A leucine stood out from a helix on our target, a DRTGG domain-containing protein from Clostridia, and a nanobody was modelled with its CDR3 loop against it. We will follow that nanobody one mutation at a time. Every structure and effect here was computed rather than measured, by comparing predicted interfaces.

The target: MTVQTLIDSGLFKVQVPGGTSREISKVFCCDLLSIAMSKAPENGAWVTVMGNKNTLAVASLADISCIILAEGIQFQEEELACARSEQIAVFTTELSIFDAGLKIQELLS

The starting nanobody: QLQLVESGGGLVQAGGSMRLSCAASRNDGIHSMGWHRQAPGKQRELVAKIRDTRTYYADSVKGRFTISRDNTKNTVYLQMNSLKVEDTAVYYCAALLPFELEYYWGQGTQVTVSS

Co-folded model of the target and the binder:
């Protein structure tokens, strides 16, 4: 599926649409930057509560297609500007990391 | 300190081609290099990036632009074909260093596409 598919699903609120044609092949749930740097999958949907600029840097390094901020976390304008520049989609949800990850996994099935 | 030097910009007619180069001052520690552009009055946007053998292109340039890397020269190239007036912008080379999680930027090179 693509980022556009996730937007169209209505599962999450869109903060930044990003590169809407980018592929999503896997969900990845992680709240530790060092692990994400080594293990985040390319074309991944990254579910996390880390709402800071380092999340965007790691997403760019790992070729992450989109970030889903769980637990009501939101990026501020500095992070949103970076996401727009890098064409990384950003979604927000009140769901837990696990529940958000499960929704994405069901959509990938 | 990492320094990035862009070259190859200038004036080109619509439909034409241009190649940009970005030389990095050192070879080690650079995992991702790419090009961003900023048109007048717009936010800077990613155009293309390369990490190892993997490439990414913005939808607006897919099929027209090609990024490549020569690791022996610490240089990244952007071949721009079928240029449009909308491609007019300052093009910035960027490198991302994983241990610092910081972007390093060149000074930019102007590309102007005339109709």
């Amino acid at each position: 599926m693509t980022v556009q598919t996730l937007i169209d699903s209505g599962l999450f609120k869109v903060q930044v649409p990003g590169g809407t044609s980018r592929e999503i092949s896997k969900v990845f749930c992680c709240d530790l930057l060092s692990i994400a740097m080594s293990k985040a999958p390319e074309n991944g949907a990254w579910v996390t509560v880390m709402g800071n600029k380092n999340t965007l840097a790691v997403a760019s390094l790992a070729d992450i297609s989109c970030i889903i901020l769980a637990e009501g976390i939101q990026f501020q304008e500095e992070e949103l500007a970076c996401a727009r520049s890098e064409q990384i989609a950003v979604f927000t949800t009140e769901l837990s990391i696990f529940d958000a990850g499960l929704k994405i996994q069901e959509l990938l099935s | 300190q990492l320094q990035l030097v862009e070259s190859g910009g200038g004036l080109v007619q619509a439909g034409g081609s241009m190649r940009l180069s970005c030389a990095a001052s050192r070879n080690d520690g650079i995992h991702s290099m790419g090009w961003h552009r900023q048109a007048p009055g717009k936010q800077r946007e990613l155009v293309a990036k390369i990490r190892d053998t993997r490439t990414y292109y913005a939808d607006s340039v897919k099929g027209r632009f090609t990024i490549s890397r020569d690791n022996t020269k610490n240089t990244v190239y952007l071949q721009m074909n079928s240029l449009k007036v909308e491609d007019t912008a300052v093009y910035y080379c960027a490198a991302l260093l994983p241990f610092e999680l910081e972007y390093y930027w060149g000074q930019g090179t102007q590309v102007t596409v005339s109709s």

Numbering ran sequentially along each chain, not by an antibody scheme, making that leucine L61. Nearby, the target's acidic E42 and D63 faced basic residues of the binder's CDR2, while the binder's framework lay along target residues 84 to 87. Each mutant was made from the running best and compared with it.

## Y to L at position 56

In the binder's CDR2, Y56 rested against target R22 and hydrogen-bonded to target Q87. With leucine there, predicted affinity rose, and the mutant became the running best. L56 kept the R22 contact but gave up the hydrogen bond. Meanwhile, binder R51 gained a salt bridge to target E42, and binder K62 a hydrogen bond to target S21. Perhaps the smaller side chain let its neighbours settle closer.

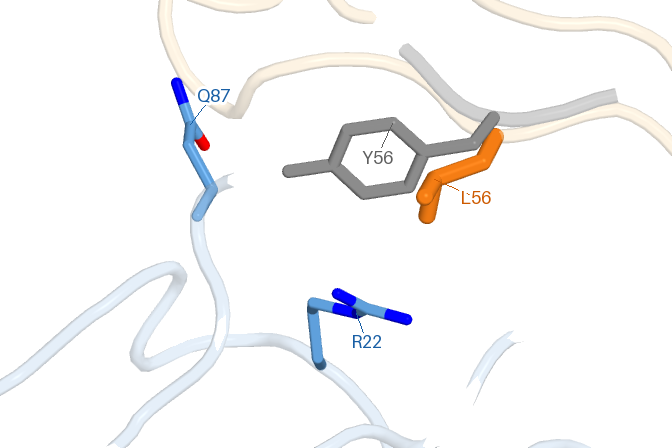
Y to L at position 56, with the old side chain gray, the new one orange, and target R22 and Q87 blue. Dashes in these pictures mark polar contacts in a single prediction; some don't hold up in repeat predictions, and the text doesn't count them.

## P to I at position 98

The binder's P98, in CDR3, lay against target L61. The predicted effect of isoleucine was strongly negative, so proline stayed. The mutant could not be placed reliably on the target, leaving no contacts to interpret. Proline restricts the backbone, and it may have held the loop in a suitable shape.

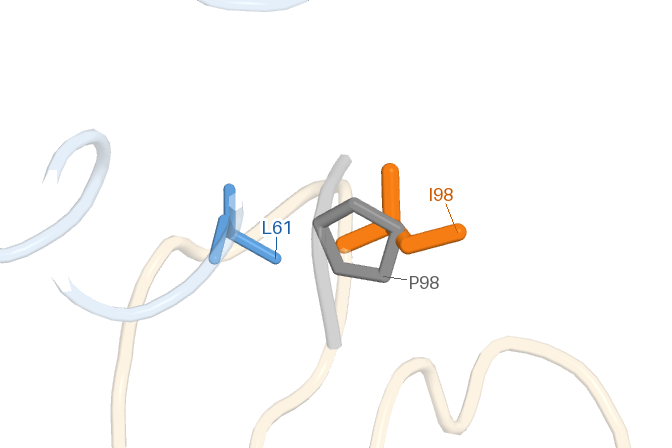
P to I at position 98, beside target L61.

## R to S at position 54

Back in CDR2, R54 lay along target E42 and formed a salt bridge with it. The serine mutant was a better predicted binder and was carried forward. S54 hydrogen-bonded to E42, and binder R51 picked up a hydrogen bond to the backbone of target L61. Since R51 already paired with E42, a small polar neighbour may have suited it better than another long, positive side chain.

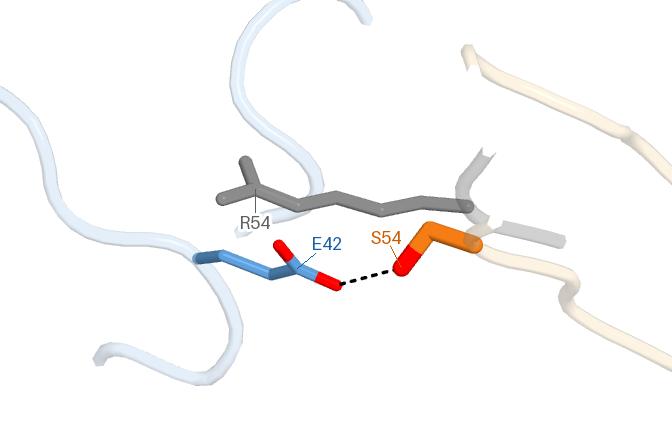
R to S at position 54, with target E42.

## Y to E at position 103

The binder's Y103 hydrogen-bonded to target S60 and E86, and also leaned against E86. Glutamate was predicted to be damaging and was not kept. Those contacts disappeared, and a negative charge now sat close to E86, so repulsion probably added to the loss.

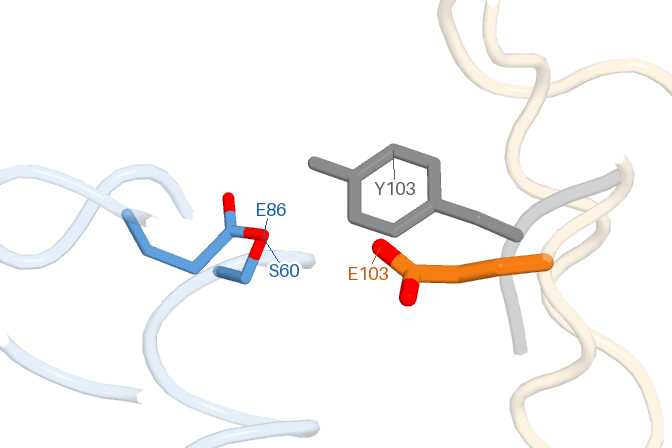
Y to E at position 103, with target S60 and E86.

## F to G at position 99

In CDR3, F99 had no consistent contact with the target. Predicted affinity rose sharply with glycine, giving a new running best. Yet G99 only grazed target M37, while binder R51 and P98 lost their contacts with target L61. The contacts did not explain this gain.

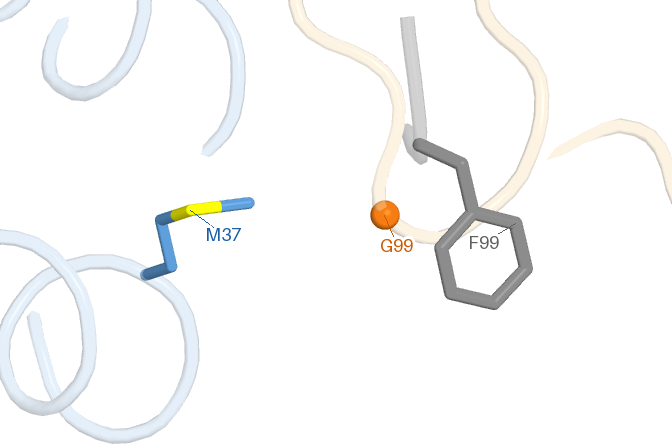
F to G at position 99, near target M37.

## L to Q at position 96

The binder's L96 sat against target L61. The glutamine mutant was predicted to bind more tightly and took over as the running best. Q96 still lay against L61 and added a hydrogen bond to target S60, which plausibly suited a spot that was partly greasy and partly polar. Other contacts shifted too: binder R51 regained its bond to the L61 backbone, for instance, while binder H36 lost its bond to target E86.

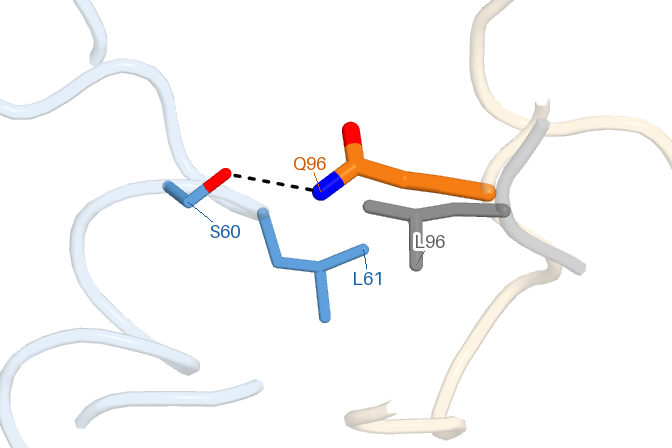
L to Q at position 96, with target S60 and L61.

## R to Q at position 51

The binder's R51 now formed salt bridges with target E42 and D63 and hydrogen-bonded to the backbone of target L61. With glutamine, predicted affinity fell, and arginine stayed. Q51 merely brushed L61 and D63, and binder D59 lost a hydrogen bond to the backbone of target S21. The likely cost was removing a positive charge from between the acids.

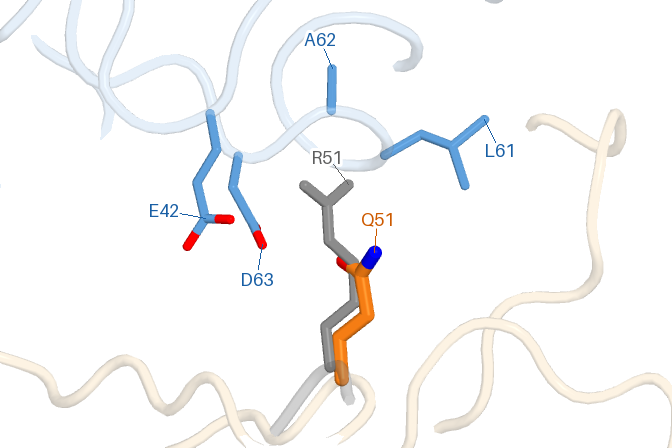
R to Q at position 51, with target E42, L61, A62 and D63.

## R to Y at position 51

The same arginine, with its links to target E42, D63 and L61, was changed to tyrosine. This mutant was a poorer predicted binder and was set aside. Y51 lay against D63 and hydrogen-bonded to the backbone of target S60. But the arginine's salt bridges were gone, as was the bridge from binder K49 to D63. Neutral contacts apparently could not replace charge pairing.

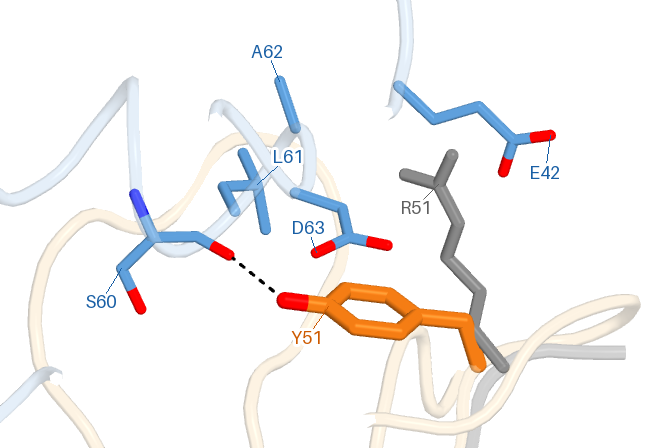
R to Y at position 51, with target E42, S60, L61, A62 and D63.

## L to M at position 101

In CDR3, L101 nestled against the target's helical residues M37, N54 and A57. Methionine was predicted to be tolerated, with no clear gain, so leucine remained. M101 touched the same residues, suggesting that either medium-sized hydrophobic side chain could cover this patch.

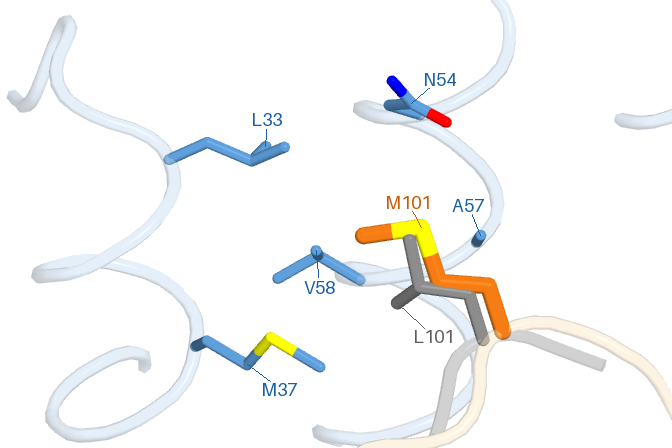
L to M at position 101, with target L33, M37, N54, A57 and V58.

## R to E at position 51

Glutamate then replaced binder R51, the partner of target E42, D63 and the L61 backbone. The mutant was predicted to bind far more weakly and was dropped. No dependable arrangement of the complex emerged. Placing an acid between the target's acids would presumably have turned attraction into repulsion.

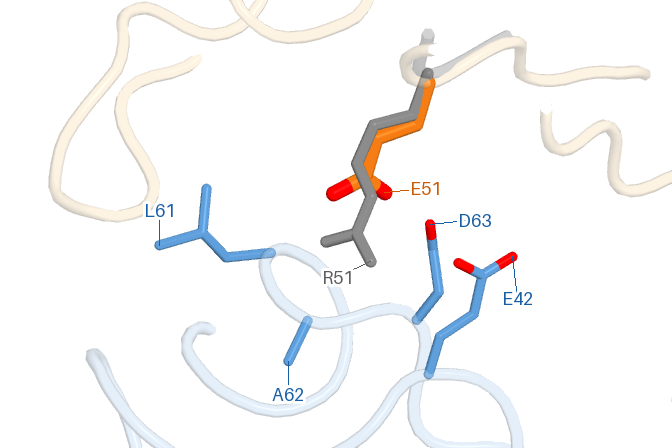
R to E at position 51, laid onto the earlier design's pose, with target E42, L61, A62 and D63.

## Q to R at position 96

The binder's Q96 hydrogen-bonded to target S60 and rested on target L61. Arginine left predicted affinity about the same, and glutamine was retained. R96 preserved the hydrogen bond and lay against both residues. A long side chain with a polar tip seemed to serve here, whether charged or not.

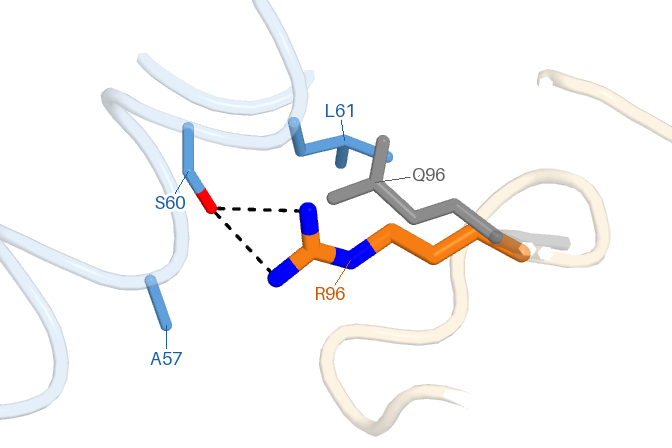
Q to R at position 96, with target A57, S60 and L61.

## L to F at position 97

Next door, binder L97 made only glancing contact with target L61. The predicted effect of phenylalanine was neutral, and the running best stood. The ring also just skimmed L61, so its extra bulk probably found little to engage.

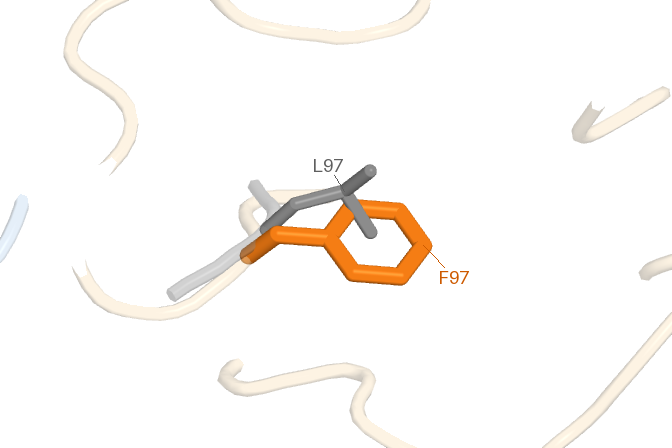
L to F at position 97, with no target residue close enough to draw.

## L to R at position 97

Arginine was also tried in place of that leucine at the fringe of target L61. It was predicted to be tolerated, without benefit, and was not adopted. R97 scarcely reached L61 either. Because aliphatic, aromatic and charged side chains fared alike, this position probably contributed little to the interface.

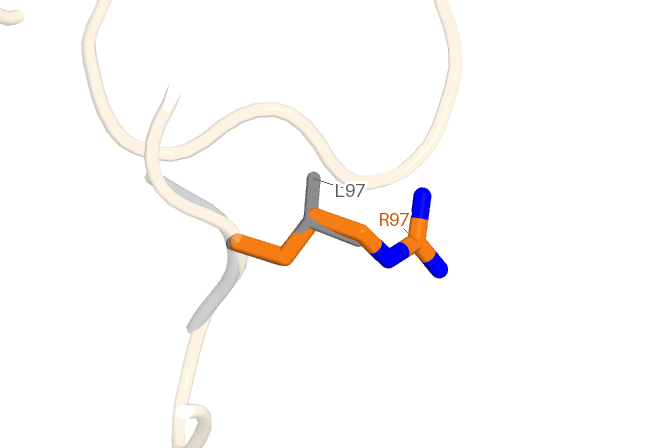
L to R at position 97, with no target residue near enough to show.

## L to D at position 56

The binder's L56 lay against target R22. Changing it to aspartate was predicted to be severely damaging, so leucine stayed. D56 did form a salt bridge with R22, but it also came close to target D63, and binder R51 and D59 lost hydrogen bonds to the target's backbone. Repulsion from D63, along with the cost of stripping water from a charge, may have outweighed the new bridge.

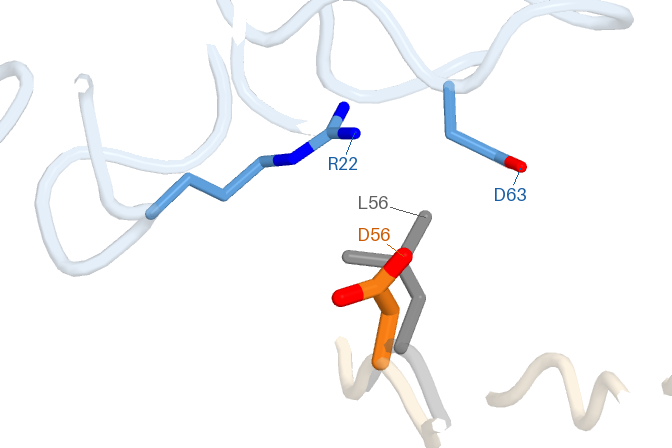
L to D at position 56, with target R22 and D63.

## G to F at position 99

The binder's G99, in faint contact with target M37 and L61, was changed back to phenylalanine. Predicted affinity hardly moved, and glycine was kept. This time F99 settled against M37, a contact it had lacked before. The background now included binder Q96, so the earlier large advantage of glycine may have depended on the rest of the loop.

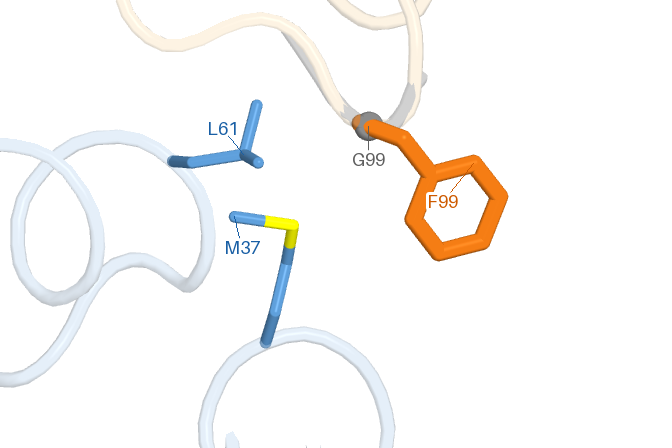
G to F at position 99, with target M37 and L61.

## G to T at position 99

Threonine replaced the same glycine, which only skimmed target M37 and L61. The mutant was neither a better nor a poorer predicted binder, and the running best was unchanged. T99 made only slight contact with M37. In this background, the position seemed largely indifferent to side-chain size.

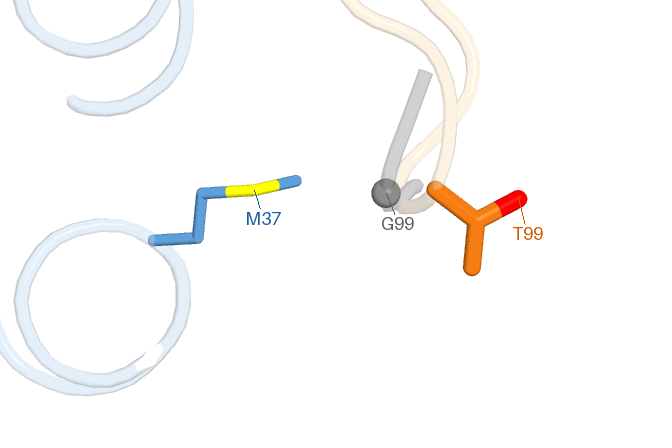
G to T at position 99, near target M37.

## What the predictions favored

The best design overall carried Y to L at position 56, R to S at position 54, F to G at position 99 and L to Q at position 96. It was a far better predicted binder than the starting nanobody, and its interface was modelled with confidence.

Its sequence: QLQLVESGGGLVQAGGSMRLSCAASRNDGIHSMGWHRQAPGKQRELVAKIRDTSTLYADSVKGRFTISRDNTKNTVYLQMNSLKVEDTAVYYCAAQLPGELEYYWGQGTQVTVSS

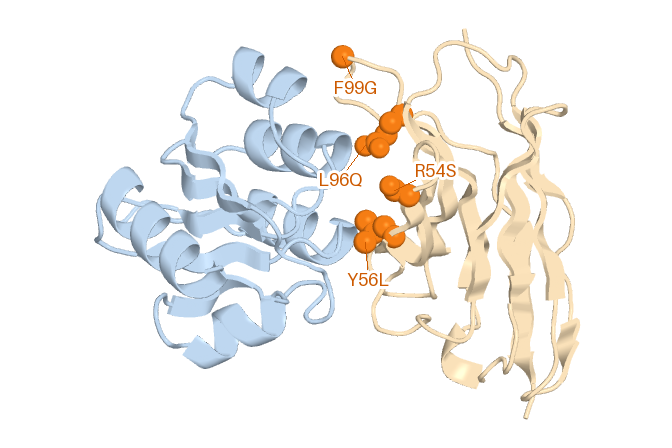
The whole final complex, with the target pale blue, the binder pale orange, and side chains that differ from the start as orange spheres.

So what did this target want from a binder? In CDR2, the predictions favored positive charge facing the target's acids: binder R51 between E42 and D63, with binder K49 also pairing with D63. Around those charges, they preferred a small polar serine at position 54 and a nonpolar leucine at 56, against target R22.

In CDR3, they favored a long, polar-tipped side chain at 96 to meet target S60 and L61, proline at 98, leucine or methionine at 101 for the patch around target M37, and tyrosine at 103 to reach target S60 and E86. Positions 97 and 99 accepted varied side chains in the final background. The framework also took part, with binder R44 and L46 bonding through their backbones to target S85, and binder D59 and K62 meeting the loop around target S21, although no mutation tested those contacts.

The predictions argued against replacing binder R51 or P98, and against acids at binder positions 51, 56 and 103. Each of those three positions lay near a target acid, and at 56 even a new salt bridge did not rescue predicted affinity.